# Reading the interface of a minibinder for an EF1B exchange domain

The target is translation elongation factor EF1B beta/delta subunit guanine nucleotide exchange domain-containing protein.

Target sequence: MFVLGKVLCVMKVFPEDESDLEGLLDRVKKVEGCNTAKIIEYVFGAKVIQASFVTEDGSGRDFETEVSAIQGVSNVQVEEVGLIS

Starting minibinder sequence: SEIARLEREIARNEREIIRLFNEIAARRGGSASELRSFLAELRARLESAKGSSLRRVRKLYRAARFVARRFRRKLAAIAAQ

A model of the two together, with the target as the first chain:
Amino acid sequence: MFVLGKVLCVMKVFPEDESDLEGLLDRVKKVEGCNTAKIIEYVFGAKVIQASFVTEDGSGRDFETEVSAIQGVSNVQVEEVGLIS
Amino acid sequence: SEIARLEREIARNEREIIRLFNEIAARRGGSASELRSFLAELRARLESAKGSSLRRVRKLYRAARFVARRFRRKLAAIAAQ
């Protein structure tokens, strides 16, 4: 009997325009598998989104590509990928 | 190579960030130590990435570009006052 693990992906999501960061946050939260998403301080007073996503191991999900395609995203930096169960 | 090209673009953005910081700091102040830390970290990550990962180098370029764009917007807003 195998127990399937879960994969956690943590990333920084950079906006194209900080003026609609709350709107971008809402769009990031709507990604299936979004676990957490919040606005955080980056550098020089700039704000970005820190988001995490969970999926089944072996699902083939590529959150980096999916999030990069969201309207208003200019860059995605994956900070952590790992099994959590 | 594409990595070498991106390295040159990162260096260009680093110089632009320094120039813009100095202009902003003259009018509004700013943390020179935060600037030095940001540039040092960017350089360290670039050295780590450039031997192995085009994707990582591209993302470092975009991070540098993000900061430069923010500084350009800030300076423009100051000049409009």
């Amino acid at each position: 009997m195998f127990v399937l693990g879960k994969v956690l992906c943590v990333m920084k999501v950079f906006p194209e325009d900080e003026s609609d960061l709350e709107g971008l946050l809402d769009r990031v939260k709507k990604v299936e598998g979004c676990n957490t998403a919040k606005i955080i301080e980056y550098v020089f007073g700039a704000k970005v989104i820190q988001a995490s996503f969970v999926t089944e191991d072996g699902s083939g999900r590529d959150f980096e590509t999916e999030v990069s395609a969201i309207q208003g995203v200019s860059n995605v930096q994956v900070e952590e990928v790992g099994l959590i169960s | 190579s594409e990595i070498a090209r991106l390295e040159r673009e990162i260096a260009r953005n680093e110089r632009e960030i320094i120039r813009l910081f100095n202009e902003i700091a003259a009018r509004r102040g700013g943390s020179a130590s935060e600037l030095r830390s940001f540039l040092a970290e960017l350089r360290a990550r670039l050295e780590s990435a450039k031997g192995s990962s085009l994707r990582r180098v591209r993302k470092l370029y975009r991070a540098a570009r993000f900061v430069a764009r923010r500084f350009r917007r800030k300076l423009a807003a100051i000049a409009a006052q």

However plausible they look, the structures and binding effects described here are computed, not measured.

## Trial 1: L35F

Binder L35, in helix 2, rests against F44 in a target loop. Is the L35F variant predicted to bind more tightly or more loosely than the starting design?

Much more loosely, so the starting design remains the current lead. The variant has no reliable pose, but a phenyl ring may be too bulky for the space beside target F44.

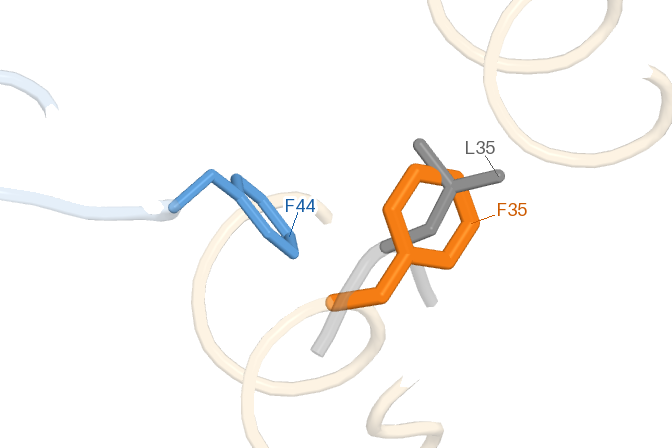
L35F is shown with the old side chain in gray, the new one in orange and target F44 in blue. Throughout, dashed lines are the polar contacts of just the one model drawn; the text follows the consensus of the predictions, so the two can differ.

## Trial 2: F66R

Binder F66, in helix 3, nestles among target F14, P15, E18, Y42, A46 and V48. Does F66R strengthen or weaken the modelled complex?

It weakens it greatly. Arginine's placement is uncertain, though burying a charge in this mostly nonpolar pocket is probably costly.

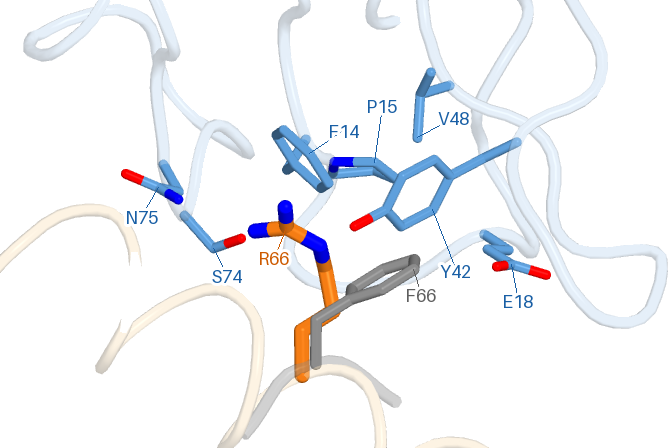
F66R is laid onto the earlier design's pose near target F14, P15, E18, Y42 and V48.

## Trial 3: F66Y

F66Y adds a hydroxyl to the binder ring that fills this same pocket. Does it reduce predicted binding?

Yes, though less than arginine does. The new contacts are unclear; the ring may preserve some packing while the hydroxyl proves awkward to bury.

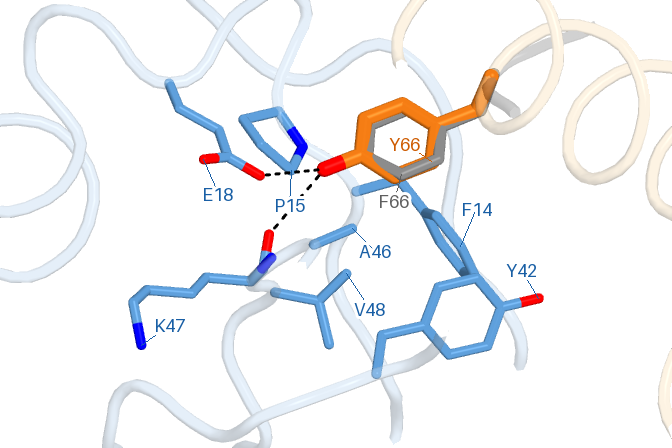
F66Y appears among target F14, P15, E18, Y42, A46 and V48.

## Trial 4: E34L

Binder E34, in helix 2, lies against target F44 and hydrogen-bonds to its backbone. Keep or toss E34L?

Toss; predicted binding falls sharply. No dependable pose emerges, but leucine's side chain cannot form hydrogen bonds, a likely part of the cost.

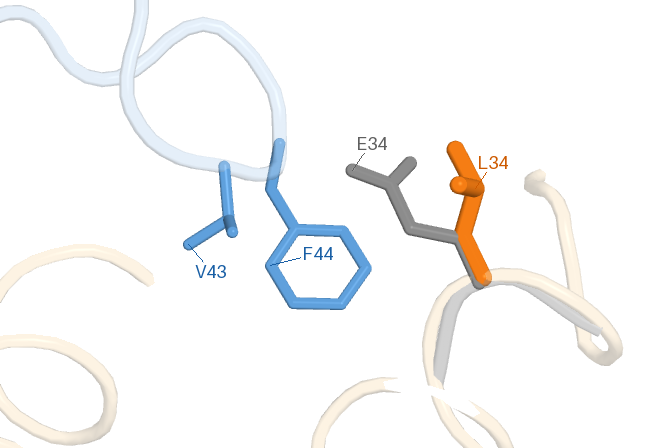
E34L is shown beside target V43 and F44.

## Trial 5: F66L

F66L replaces the binder ring packed against target F14, Y42 and their neighbours with a smaller, aliphatic group. Is the variant expected to bind more tightly or more loosely than the current lead?

Far more loosely. Its geometry is unresolved, but the result suggests that hydrophobicity alone does not satisfy this pocket.

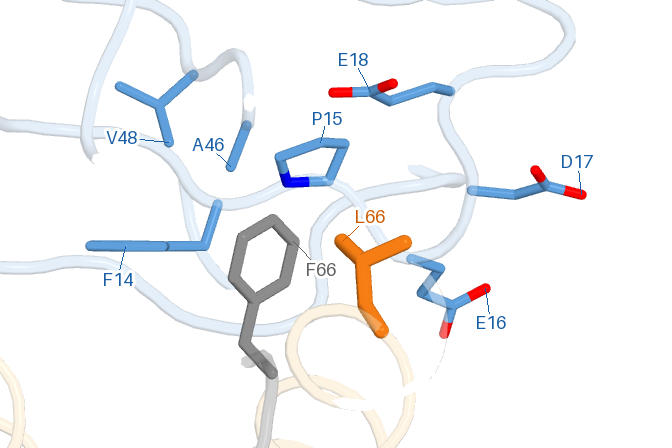
F66L is drawn with target F14, P15, E18, A46 and V48.

## Trial 6: F38D

From helix 2, binder F38 covers target V43 and F44. Does F38D strengthen or weaken the computed complex?

It weakens it severely, leaving no trustworthy pose. A short, charged aspartate is presumably a poor partner for these greasy side chains.

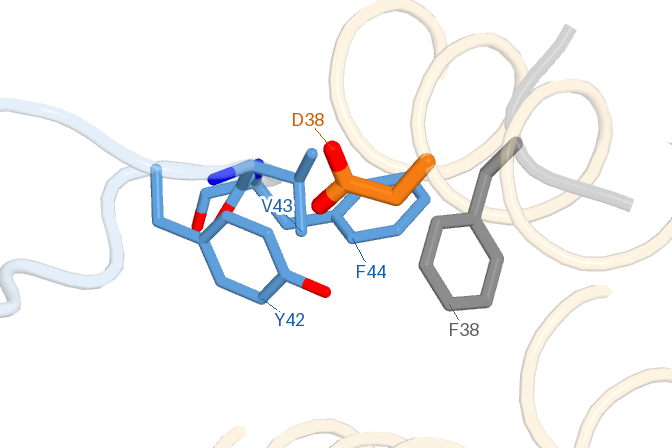
F38D is overlaid on the earlier design's pose beside target Y42, V43 and F44.

## Trial 7: E34K

E34K reverses the charge of the binder residue that hydrogen-bonds to the backbone of target F44 from helix 2. Does it reduce predicted binding?

Yes, but less than E34L does. Lysine's contacts cannot be assigned, although a long chain with a polar tip may suit the site better than leucine.

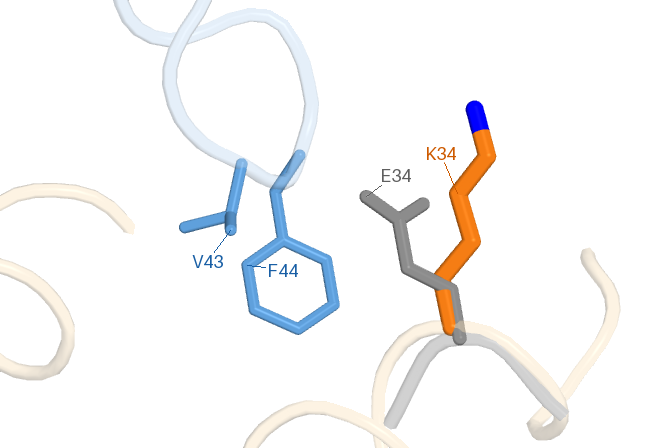
E34K is placed on the earlier design's pose near target V43 and F44.

## Trial 8: E34R

E34R puts arginine in place of the same binder glutamate, next to target F44. Keep or toss?

Toss; predicted binding worsens, and the pose is uncertain. Both positive residues cost less than leucine, so polarity and reach seem to matter, with glutamate fitting best.

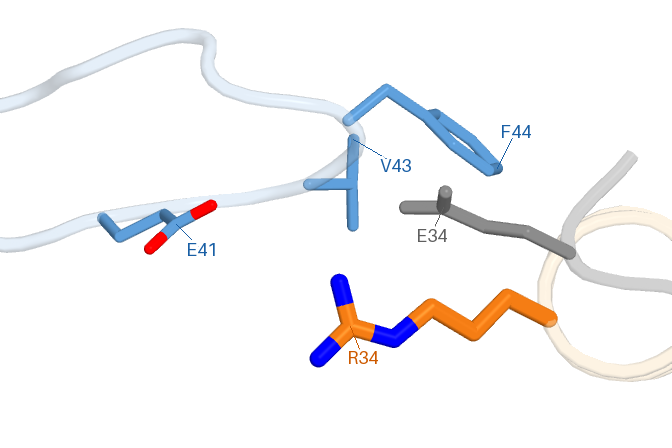
E34R appears with target E41, V43 and F44.

## Trial 9: V67K

Binder V67 meets target F44 from helix 3. Does V67K give a tighter or a looser predicted binder?

A much looser one. The variant cannot be placed with confidence, but lysine probably disrupts the hydrophobic cluster around the target's ring.

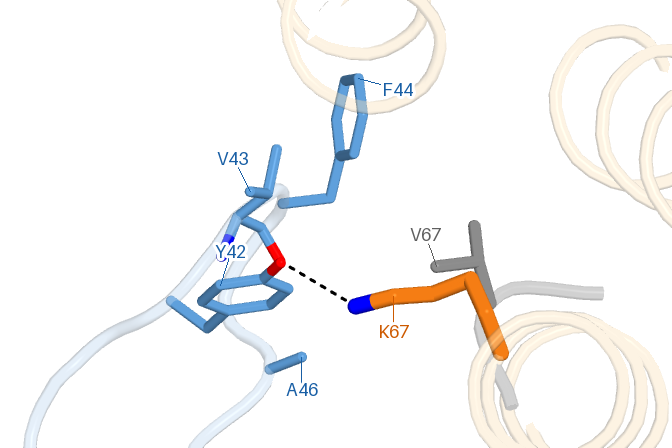
V67K is shown near target Y42, V43, F44 and A46.

## Trial 10: F38V

F38V shrinks the binder side chain covering target V43 and F44 while keeping it nonpolar. Does it strengthen or weaken the modelled complex?

It weakens it greatly. Although the contacts are in doubt, the losses with both valine and aspartate suggest that this position needs a large packing surface.

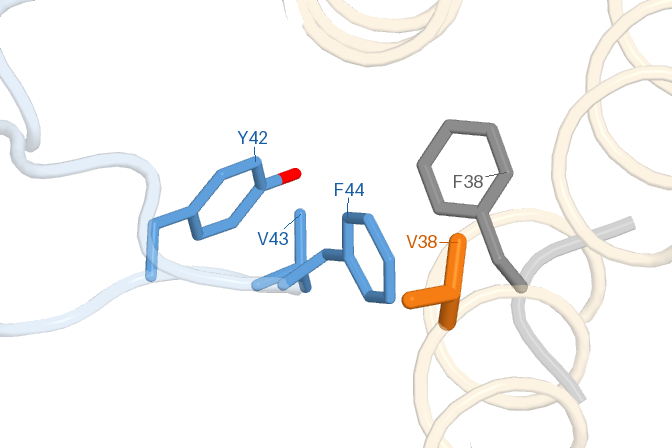
F38V is drawn beside target Y42, V43 and F44.

## Trial 11: R62D

Binder R62, in helix 3, leans on N75 in a target strand. Does R62D reduce expected binding?

Yes, it does. With no settled pose, one can only infer that aspartate is too short, or that its charge is unwelcome on an acidic target.

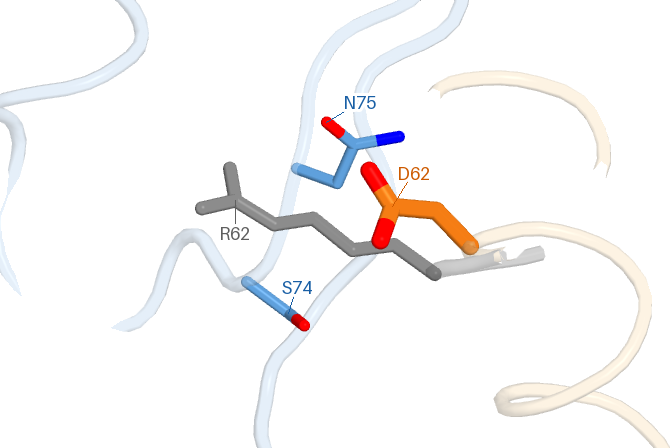
R62D appears next to target S74 and N75.

## Trial 12: R70P

Binder R70, in helix 3, forms a salt bridge with target E18, hydrogen-bonds to the backbone of target F44 and G45, and touches target A46. Keep or toss R70P?

Toss; predicted binding drops steeply. The bound arrangement is unclear, but proline cannot donate those hydrogen bonds and probably distorts the helix.

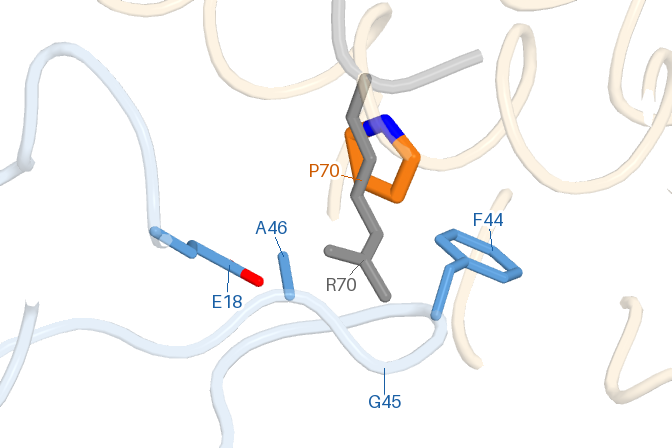
R70P is shown with target E18, F44, G45 and A46.

## Trial 13: L35I

L35I moves the branch point of the binder leucine that touches target F44. Is the predicted binding tighter or looser than the current lead's?

Looser, though the loss is smaller than with L35F. Neither variant yields reliable contacts, but together they suggest that both size and shape count here.

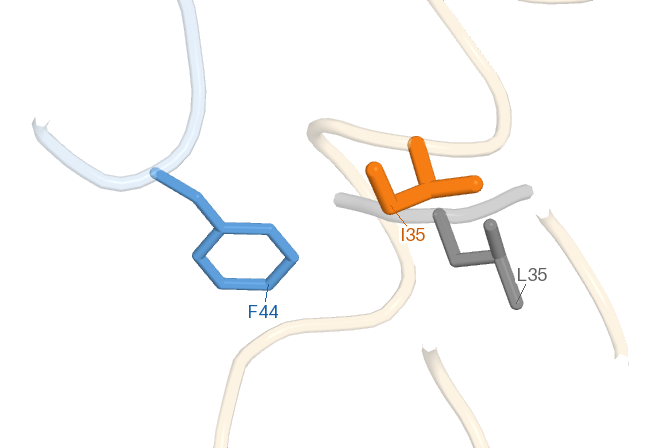
L35I is drawn beside target F44.

## Trial 14: R70H

R70H substitutes a compact ring for the binder arginine that links target E18 to the target's F44 loop. Does it strengthen or weaken the modelled complex?

It strengthens it greatly, and this variant becomes the current lead. Binder H70 hydrogen-bonds to target E18 and the backbone of target F44, and still touches target A46. The position loses its salt bridge and its bond to target G45, while binder R69 gains a salt bridge with target E16. Histidine may span these loops with less flexibility to give up, and the neighbouring charge pair may help.

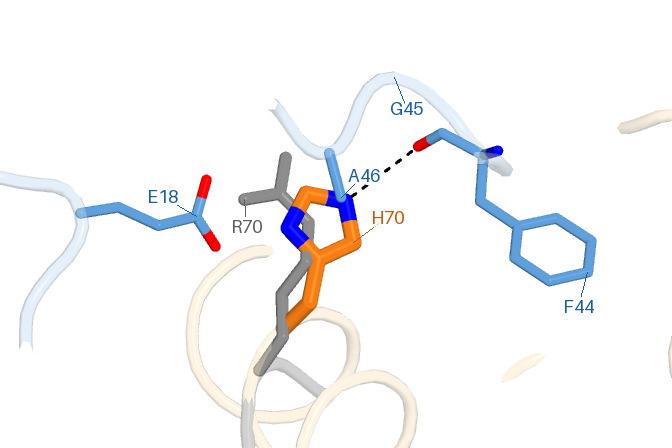
R70H appears among target E18, F44, G45 and A46.

## Trial 15: F66V

With R70H carried forward, binder F66 still sits among target F14, P15, E18, Y42, A46 and V48. Does F66V reduce predicted binding?

Yes, heavily, and no convincing pose results. Like leucine, valine probably leaves the pocket underfilled.

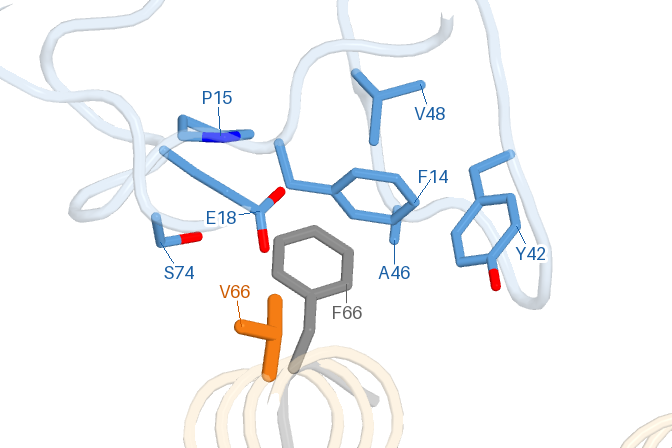
F66V is superimposed on the earlier design's pose near target F14, P15, E18, Y42, A46 and V48.

## Trial 16: A63I

Binder A63, in helix 3, only grazes target Y42, N75 and Q77. Keep or toss A63I?

Keep; predicted binding improves, and the mutation joins R70H in the current lead. Binder I63 presses against target Q77, probably filling space that alanine leaves empty.

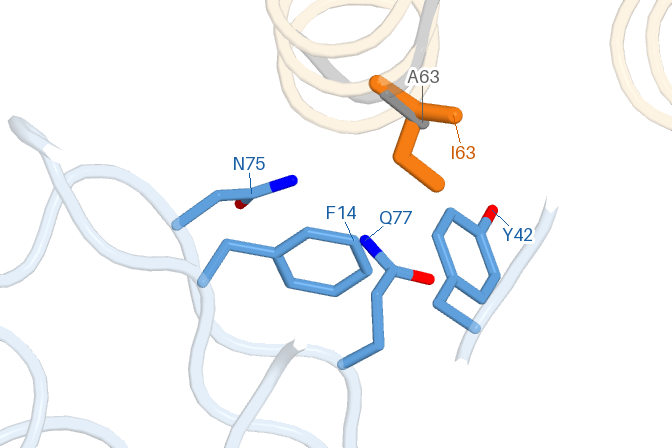
A63I is shown with target F14, Y42, N75 and Q77.

## Trial 17: F71L

Binder F71, in helix 3, contacts target F44. Is the F71L variant predicted to bind more tightly or more loosely than the current lead?

More tightly, so the mutation is kept. Binder L71 still meets target F44, and new packing appears between binder F21 and target F44, binder E34 and target V43, and binder I63 and target F14. The smaller side chain may let the surfaces settle closer together.

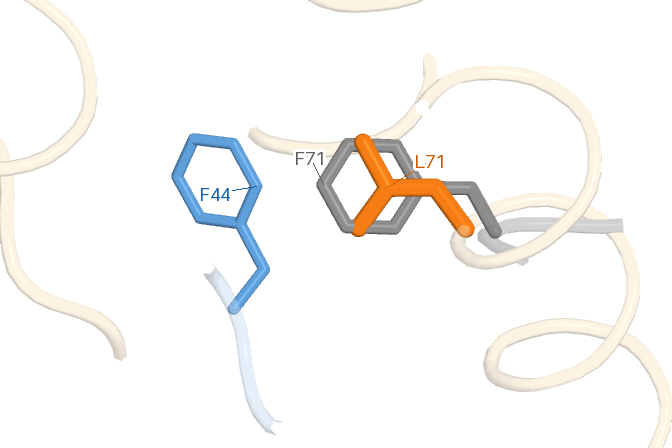
F71L is drawn next to target F44.

## R70H/A63I/F71L and what the target wants

The best design of the series carries R70H/A63I/F71L. It has a confidently modelled interface and is predicted to bind far better than the start.

Final sequence: SEIARLEREIARNEREIIRLFNEIAARRGGSASELRSFLAELRARLESAKGSSLRRVRKLYRIARFVARHLRRKLAAIAAQ

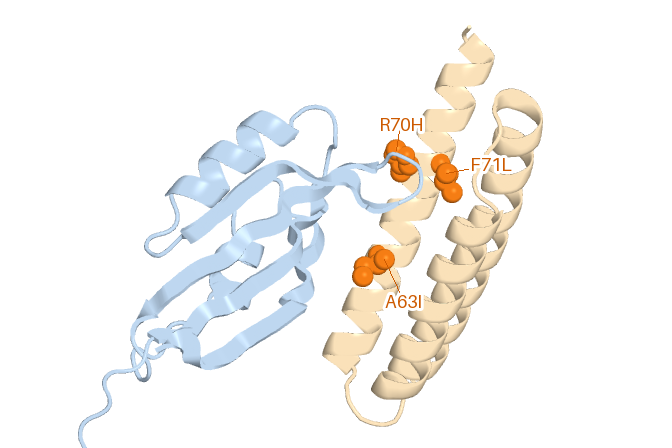
The final complex shows the target in pale blue and the binder in pale orange, with the R70H/A63I/F71L side chains as orange spheres.

The predictions favor a hydrophobic cradle around target F44, built from binder F21, L35, F38, V67 and L71. Fit appears to matter more than bulk: position 38 does best with phenylalanine, whereas 35 and 71 prefer leucine. In return, binder F66 fills the target pocket around F14 and Y42, where no replacement tried matches its plain aromatic ring. Nearby, binder position 63 favors isoleucine over alanine.

Around this core, the predictions favor glutamate at binder position 34 and histidine at 70, both hydrogen-bonding to the backbone of target F44, and arginine at 62 against target N75. Modelled salt bridges also join binder R55 and K59 to target E64, binder R69 to target E16, and binder R73 to target E18, though no trial isolates their value.

The changes to avoid in the binder, by these predictions, are charged residues at 38, 66 or 67, smaller side chains at 38 or 66, leucine or a positive charge at 34, aspartate at 62, and proline at 70 within the binding helix.